# Substitutions in a minibinder against hydroxysteroid dehydrogenase-like protein 2

The target is hydroxysteroid dehydrogenase-like protein 2.

Target sequence: MNVREFLMDLPSKISPEAIEGKESLFHFLISGEEGGNFTARIKDGKAEVIEGLEDEPKCVIKTSDSVFSKILSGKQNPQMAVFTGKLKISNLSEMMKFAKVLGLM

Starting binder sequence: SNVDFEAMTDAEIKAWVQKGVRNYLAIIKMLKTDKQALGFAQLILEELVRDHGLSKKTEARFKIALEKEILKAFRKAMREAAAQ

All structures and binding effects described here are computed predictions, not measurements.

Round 1. E47R reverses the charge of a glutamate in binder helix 2 that lies against target N77 and M80. The substitution is expected to lower affinity sharply, and the starting design is kept. No reliable complex emerges, so the cause is uncertain, but arginine may be too long or unsuitably charged for this site.

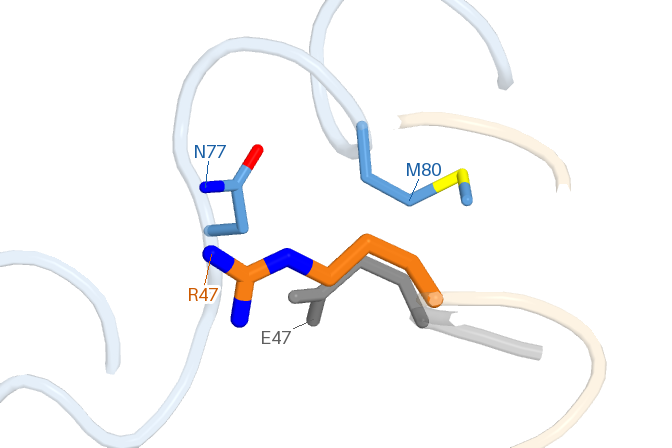
E47R beside target N77 and M80, with the old side chain gray, the new one orange and target residues blue. Dashes in these pictures mark polar contacts in a single prediction; the text follows the consensus of the predictions, so the two can differ.

Round 2. I27V trims one carbon from an isoleucine in binder helix 1 that touches target L92. When it is introduced, the modeled complex is about as tight as before, and isoleucine stays. Valine still reaches L92, which suggests that the extra carbon contributes little.

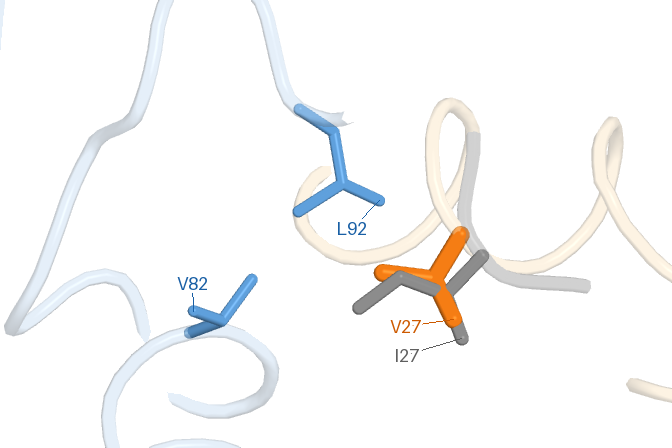
I27V with target V82 and L92.

Round 3. G20K puts lysine in place of a helix 1 glycine that only grazes target F83. Once this change is made, the binder is predicted to bind far more loosely, so glycine remains. The variant cannot be placed with confidence. A long, charged side chain probably intrudes on space the target's ring needs.

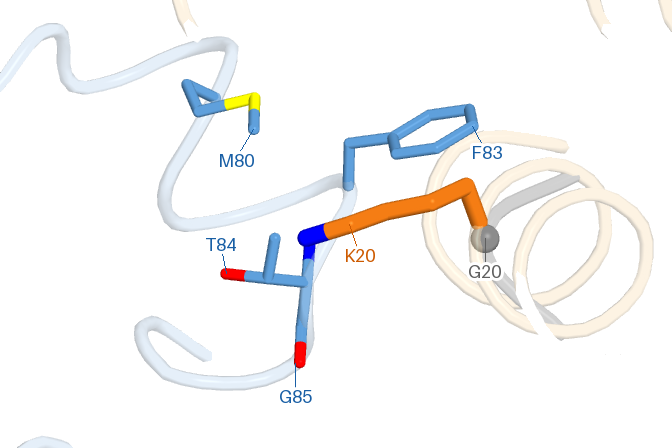
G20K laid onto the earlier design's pose, with target M80, F83, T84 and G85.

Round 4. W16L replaces a helix 1 tryptophan that rests on target F83 and T84. The prediction is for a much worse binder, and the substitution is dropped. Its contacts are uncertain, but leucine presumably cannot cover the surface that the broad indole ring spans.

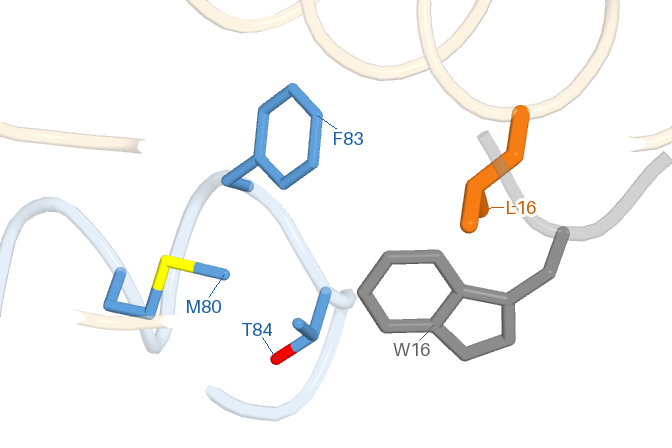
W16L with target M80, F83 and T84.

Round 5. I44Y alters a helix 2 isoleucine in contact with target M80 and F83. The calculation suggests far poorer binding, so isoleucine is retained. No convincing bound arrangement is found. Tyrosine's larger ring and polar hydroxyl may fit badly against these two nonpolar side chains.

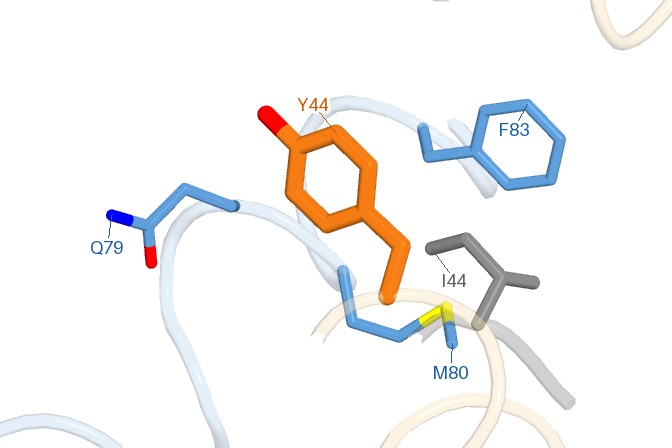
I44Y with target Q79, M80 and F83.

Round 6. G20Y places an aromatic ring on the binder where glycine lightly brushes target F83. As modeled, it appears to impair binding severely and is set aside. Like lysine, tyrosine yields no dependable complex. The two differ in chemistry but are both large, which points to a lack of room.

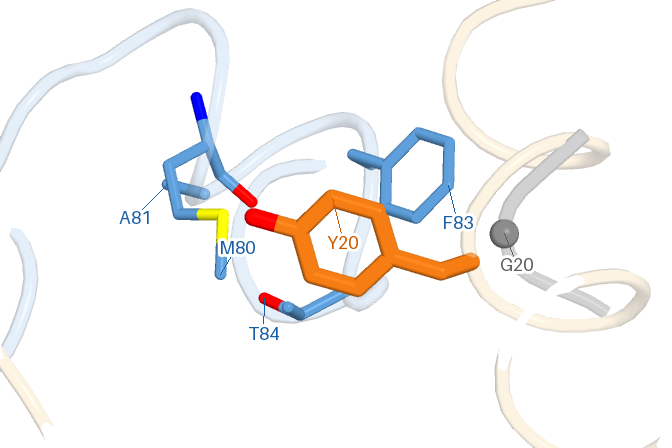
G20Y laid onto the earlier design's pose, with target M80, A81, F83 and T84.

Round 7. Y24H exchanges a helix 1 tyrosine that hydrogen-bonds to target Q79 and lies against Q79, V82 and F83. It is expected to reduce affinity greatly and is not carried forward. With no trustworthy structure to inspect, one possibility is that histidine's polar ring sits poorly beside the nonpolar V82 and F83.

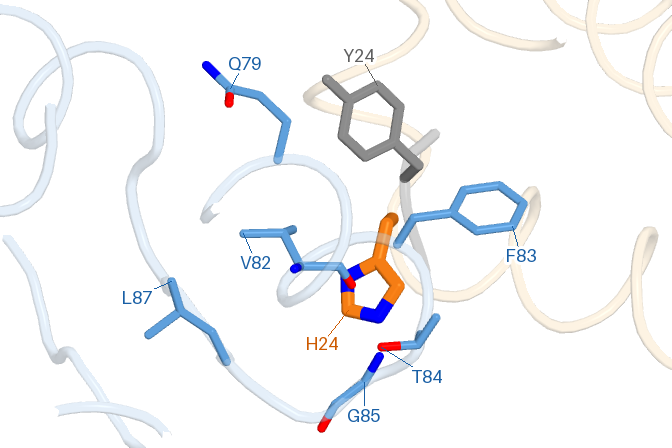
Y24H with target Q79, V82, F83 and nearby residues.

Round 8. E47D shortens the binder glutamate next to target N77 and M80 while keeping its charge. With aspartate present, the predicted complex is much weaker, and glutamate stays. Aspartate still touches both residues and even adds a hydrogen bond to N77, so the contacts do not explain the loss. Negative charge alone is apparently not enough.

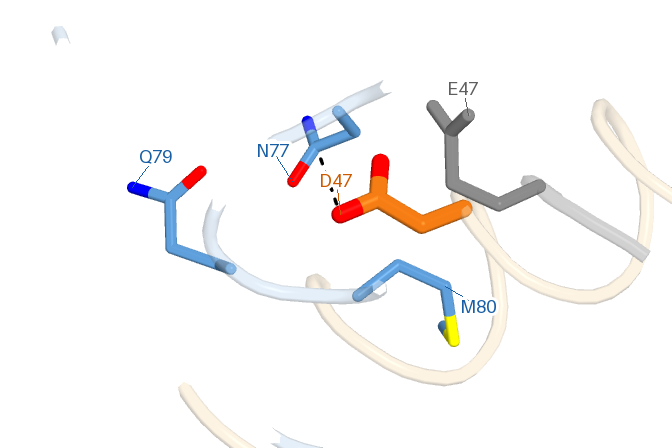
E47D with target N77, Q79 and M80.

Round 9. L48D substitutes aspartate for a helix 2 leucine that leans on target M80. The resulting binder is computed to hold the target far more loosely and is discarded. Its position on the target is unresolved. A carboxylate would probably give up water beside methionine's nonpolar side chain and gain little in return.

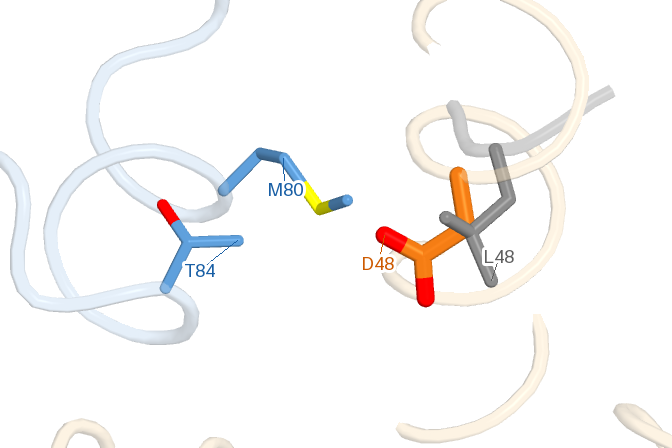
L48D laid onto the earlier design's pose, with target M80 and T84.

Round 10. I44Q brings an amide to the binder position where isoleucine meets target M80 and F83. This is probably a much worse binder, by prediction, and isoleucine remains. Neither glutamine nor tyrosine gives a credible complex, suggesting that the site prefers a compact, wholly nonpolar side chain.

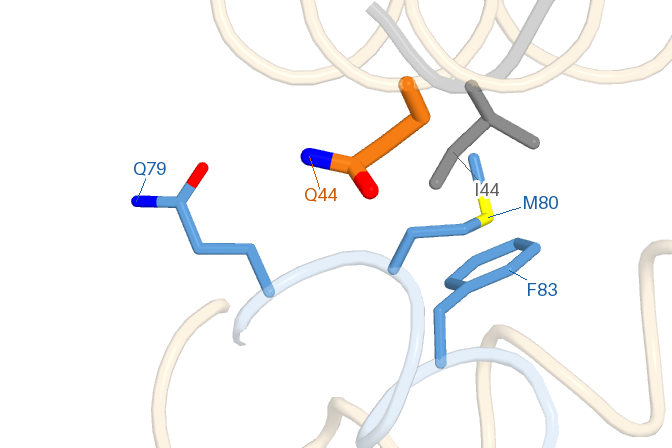
I44Q with target Q79, M80 and F83.

Round 11. N23I replaces a helix 1 asparagine that touches target F83 and hydrogen-bonds to its backbone. Modeling suggests much poorer binding, so asparagine is kept. No new contacts can be assigned with confidence. Isoleucine's side chain cannot form a hydrogen bond, and may leave the target's backbone group without a partner.

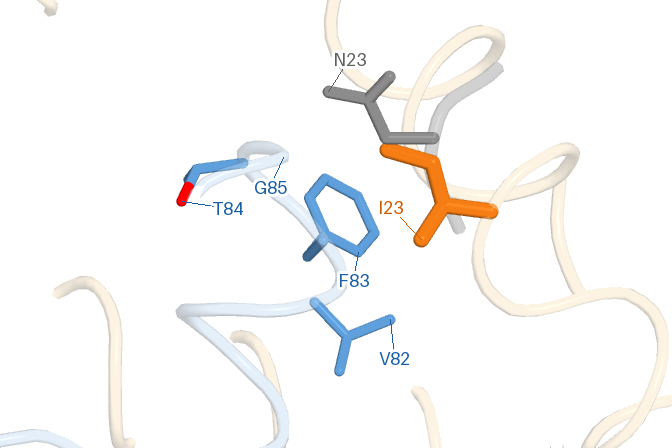
N23I with target V82, F83, T84 and G85.

Round 12. A26E lengthens and charges a helix 1 alanine that scarcely reaches target L92. In the model it appears to leave binding about the same, and alanine stays. Glutamate settles against L92 and hydrogen-bonds to its backbone. The cost of dehydrating and ordering this flexible side chain may cancel the gain.

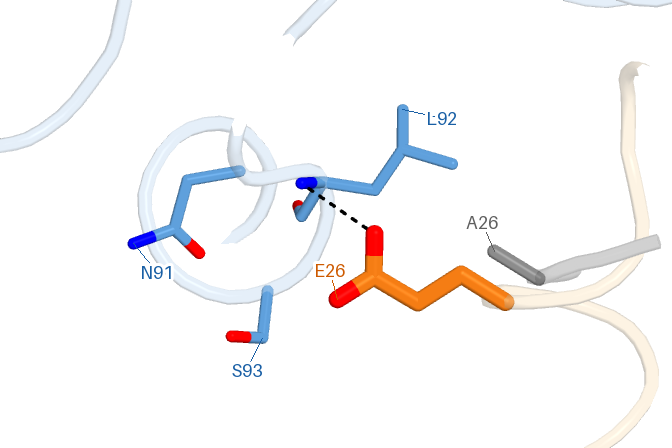
A26E with target N91, L92 and S93.

Round 13. I27L moves the branch point of the binder side chain that touches target L92. It is expected to raise affinity, and this variant becomes the best design so far. Leucine contacts the same target residue, so no new partner explains the gain. Isoleucine and valine both branch next to the backbone, whereas leucine branches farther out, which may suit the helix or fit L92 better.

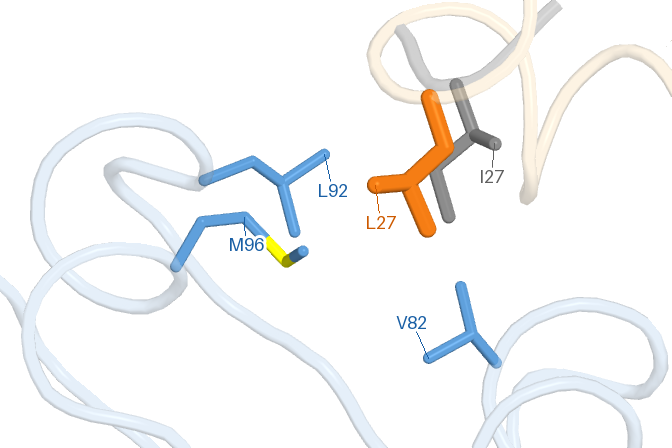
I27L with target V82, L92 and M96.

Round 14. L66V, made on the I27L design, shortens a helix 3 leucine that reaches target F83. When it is introduced, the modeled complex is weaker, so leucine is retained. Valine makes no consistent contact with the target and is probably too short to help enclose the ring.

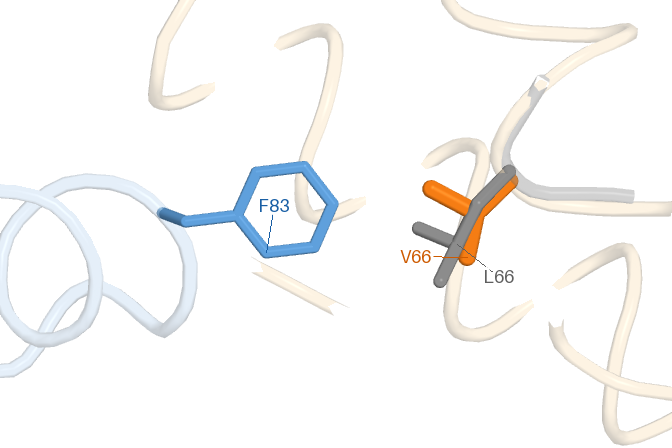
L66V with target F83.

Round 15. N23T puts threonine in place of the binder asparagine that lies against target F83 and bonds to its backbone. With this change, the binder is predicted to bind far more loosely than the best design so far, and asparagine stays. As with isoleucine, no clear binding mode emerges. Polarity alone seems insufficient, and the backbone bond may require the reach and geometry of asparagine's amide.

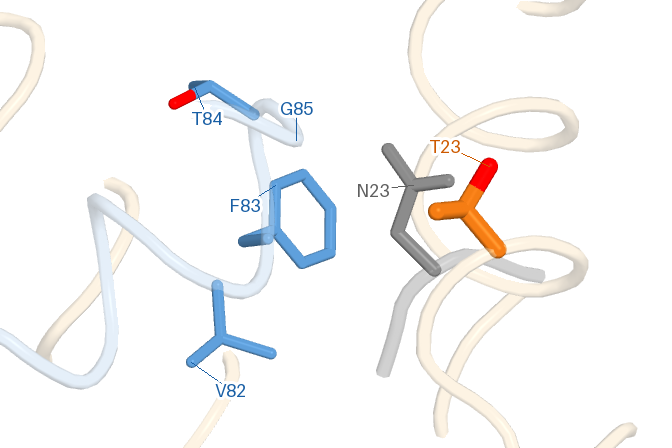
N23T laid onto the earlier design's pose, with target V82, F83, T84 and G85.

Round 16. Y24A substitutes alanine for the binder tyrosine that hydrogen-bonds to target Q79 and touches Q79, V82 and F83. The prediction is for a better binder, and Y24A joins I27L in the best design so far. Alanine keeps only the F83 contact, but binder L27 and F40 now meet target Q79, and binder M30 regains a contact with target L92 seen in the starting design. Removing the ring may let the surrounding surfaces settle together. Histidine, by contrast, may forfeit tyrosine's interactions without freeing that space.

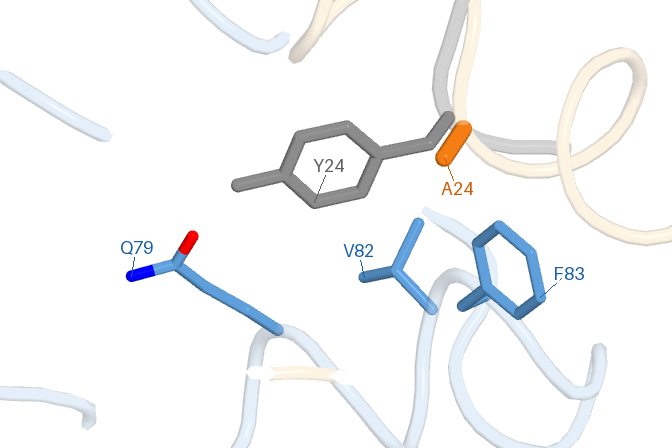
Y24A with target Q79, V82 and F83.

Round 17. M30A cuts back a helix 1 methionine that now rests on target L92 and M96. The calculation suggests essentially unchanged binding, and methionine is kept. Alanine has no persistent contact with the target, so the methionine's contacts probably add little.

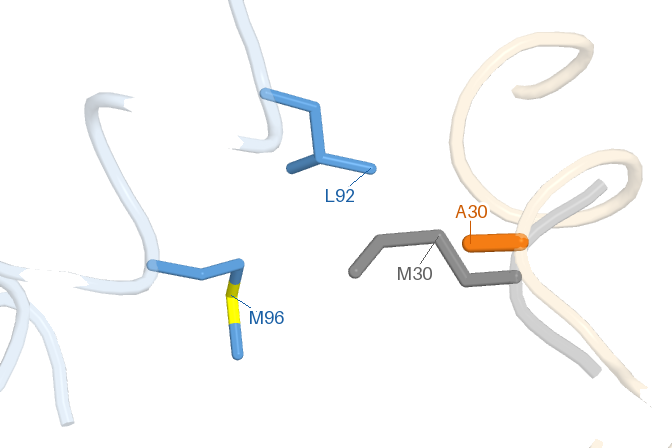
M30A with target L92 and M96.

The best design overall carries Y24A and I27L. It is predicted to bind far better than the starting design, and its interface is modeled with confidence.

Final binder sequence: SNVDFEAMTDAEIKAWVQKGVRNALALIKMLKTDKQALGFAQLILEELVRDHGLSKKTEARFKIALEKEILKAFRKAMREAAAQ

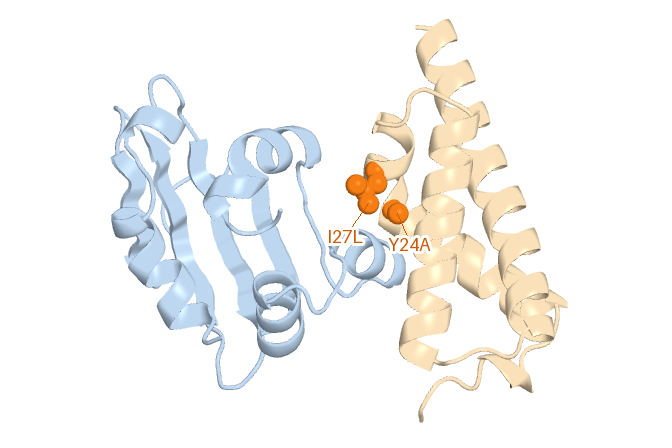
The whole final complex, with the target pale blue, the binder pale orange and the Y24A and I27L side chains as orange spheres.

The predictions favor a binder that surrounds target F83 and M80 with closely fitted nonpolar side chains. On the binder, this means a broad aromatic ring at W16, a compact branched chain at I44, and leucines at 48 and 66, with the unvaried F40 also touching target F83. Two polar binder residues appear hard to replace: N23, which bonds to the backbone of target F83, and E47, beside target N77 and M80. Binder positions 20 and 24 do best with small residues, glycine and alanine respectively, and leucine is preferred at 27, facing target L92. Binder positions 26 and 30 tolerate the substitutions tried.

The predictions argue against bulk at binder position 20, histidine at 24, polar groups at 44 and 48, smaller side chains at 16 and 66, and shortening or reversing the charge of E47. They also caution against judging a substitution by its hydrogen bonds, since adding one need not help, and giving one up can accompany a better overall fit.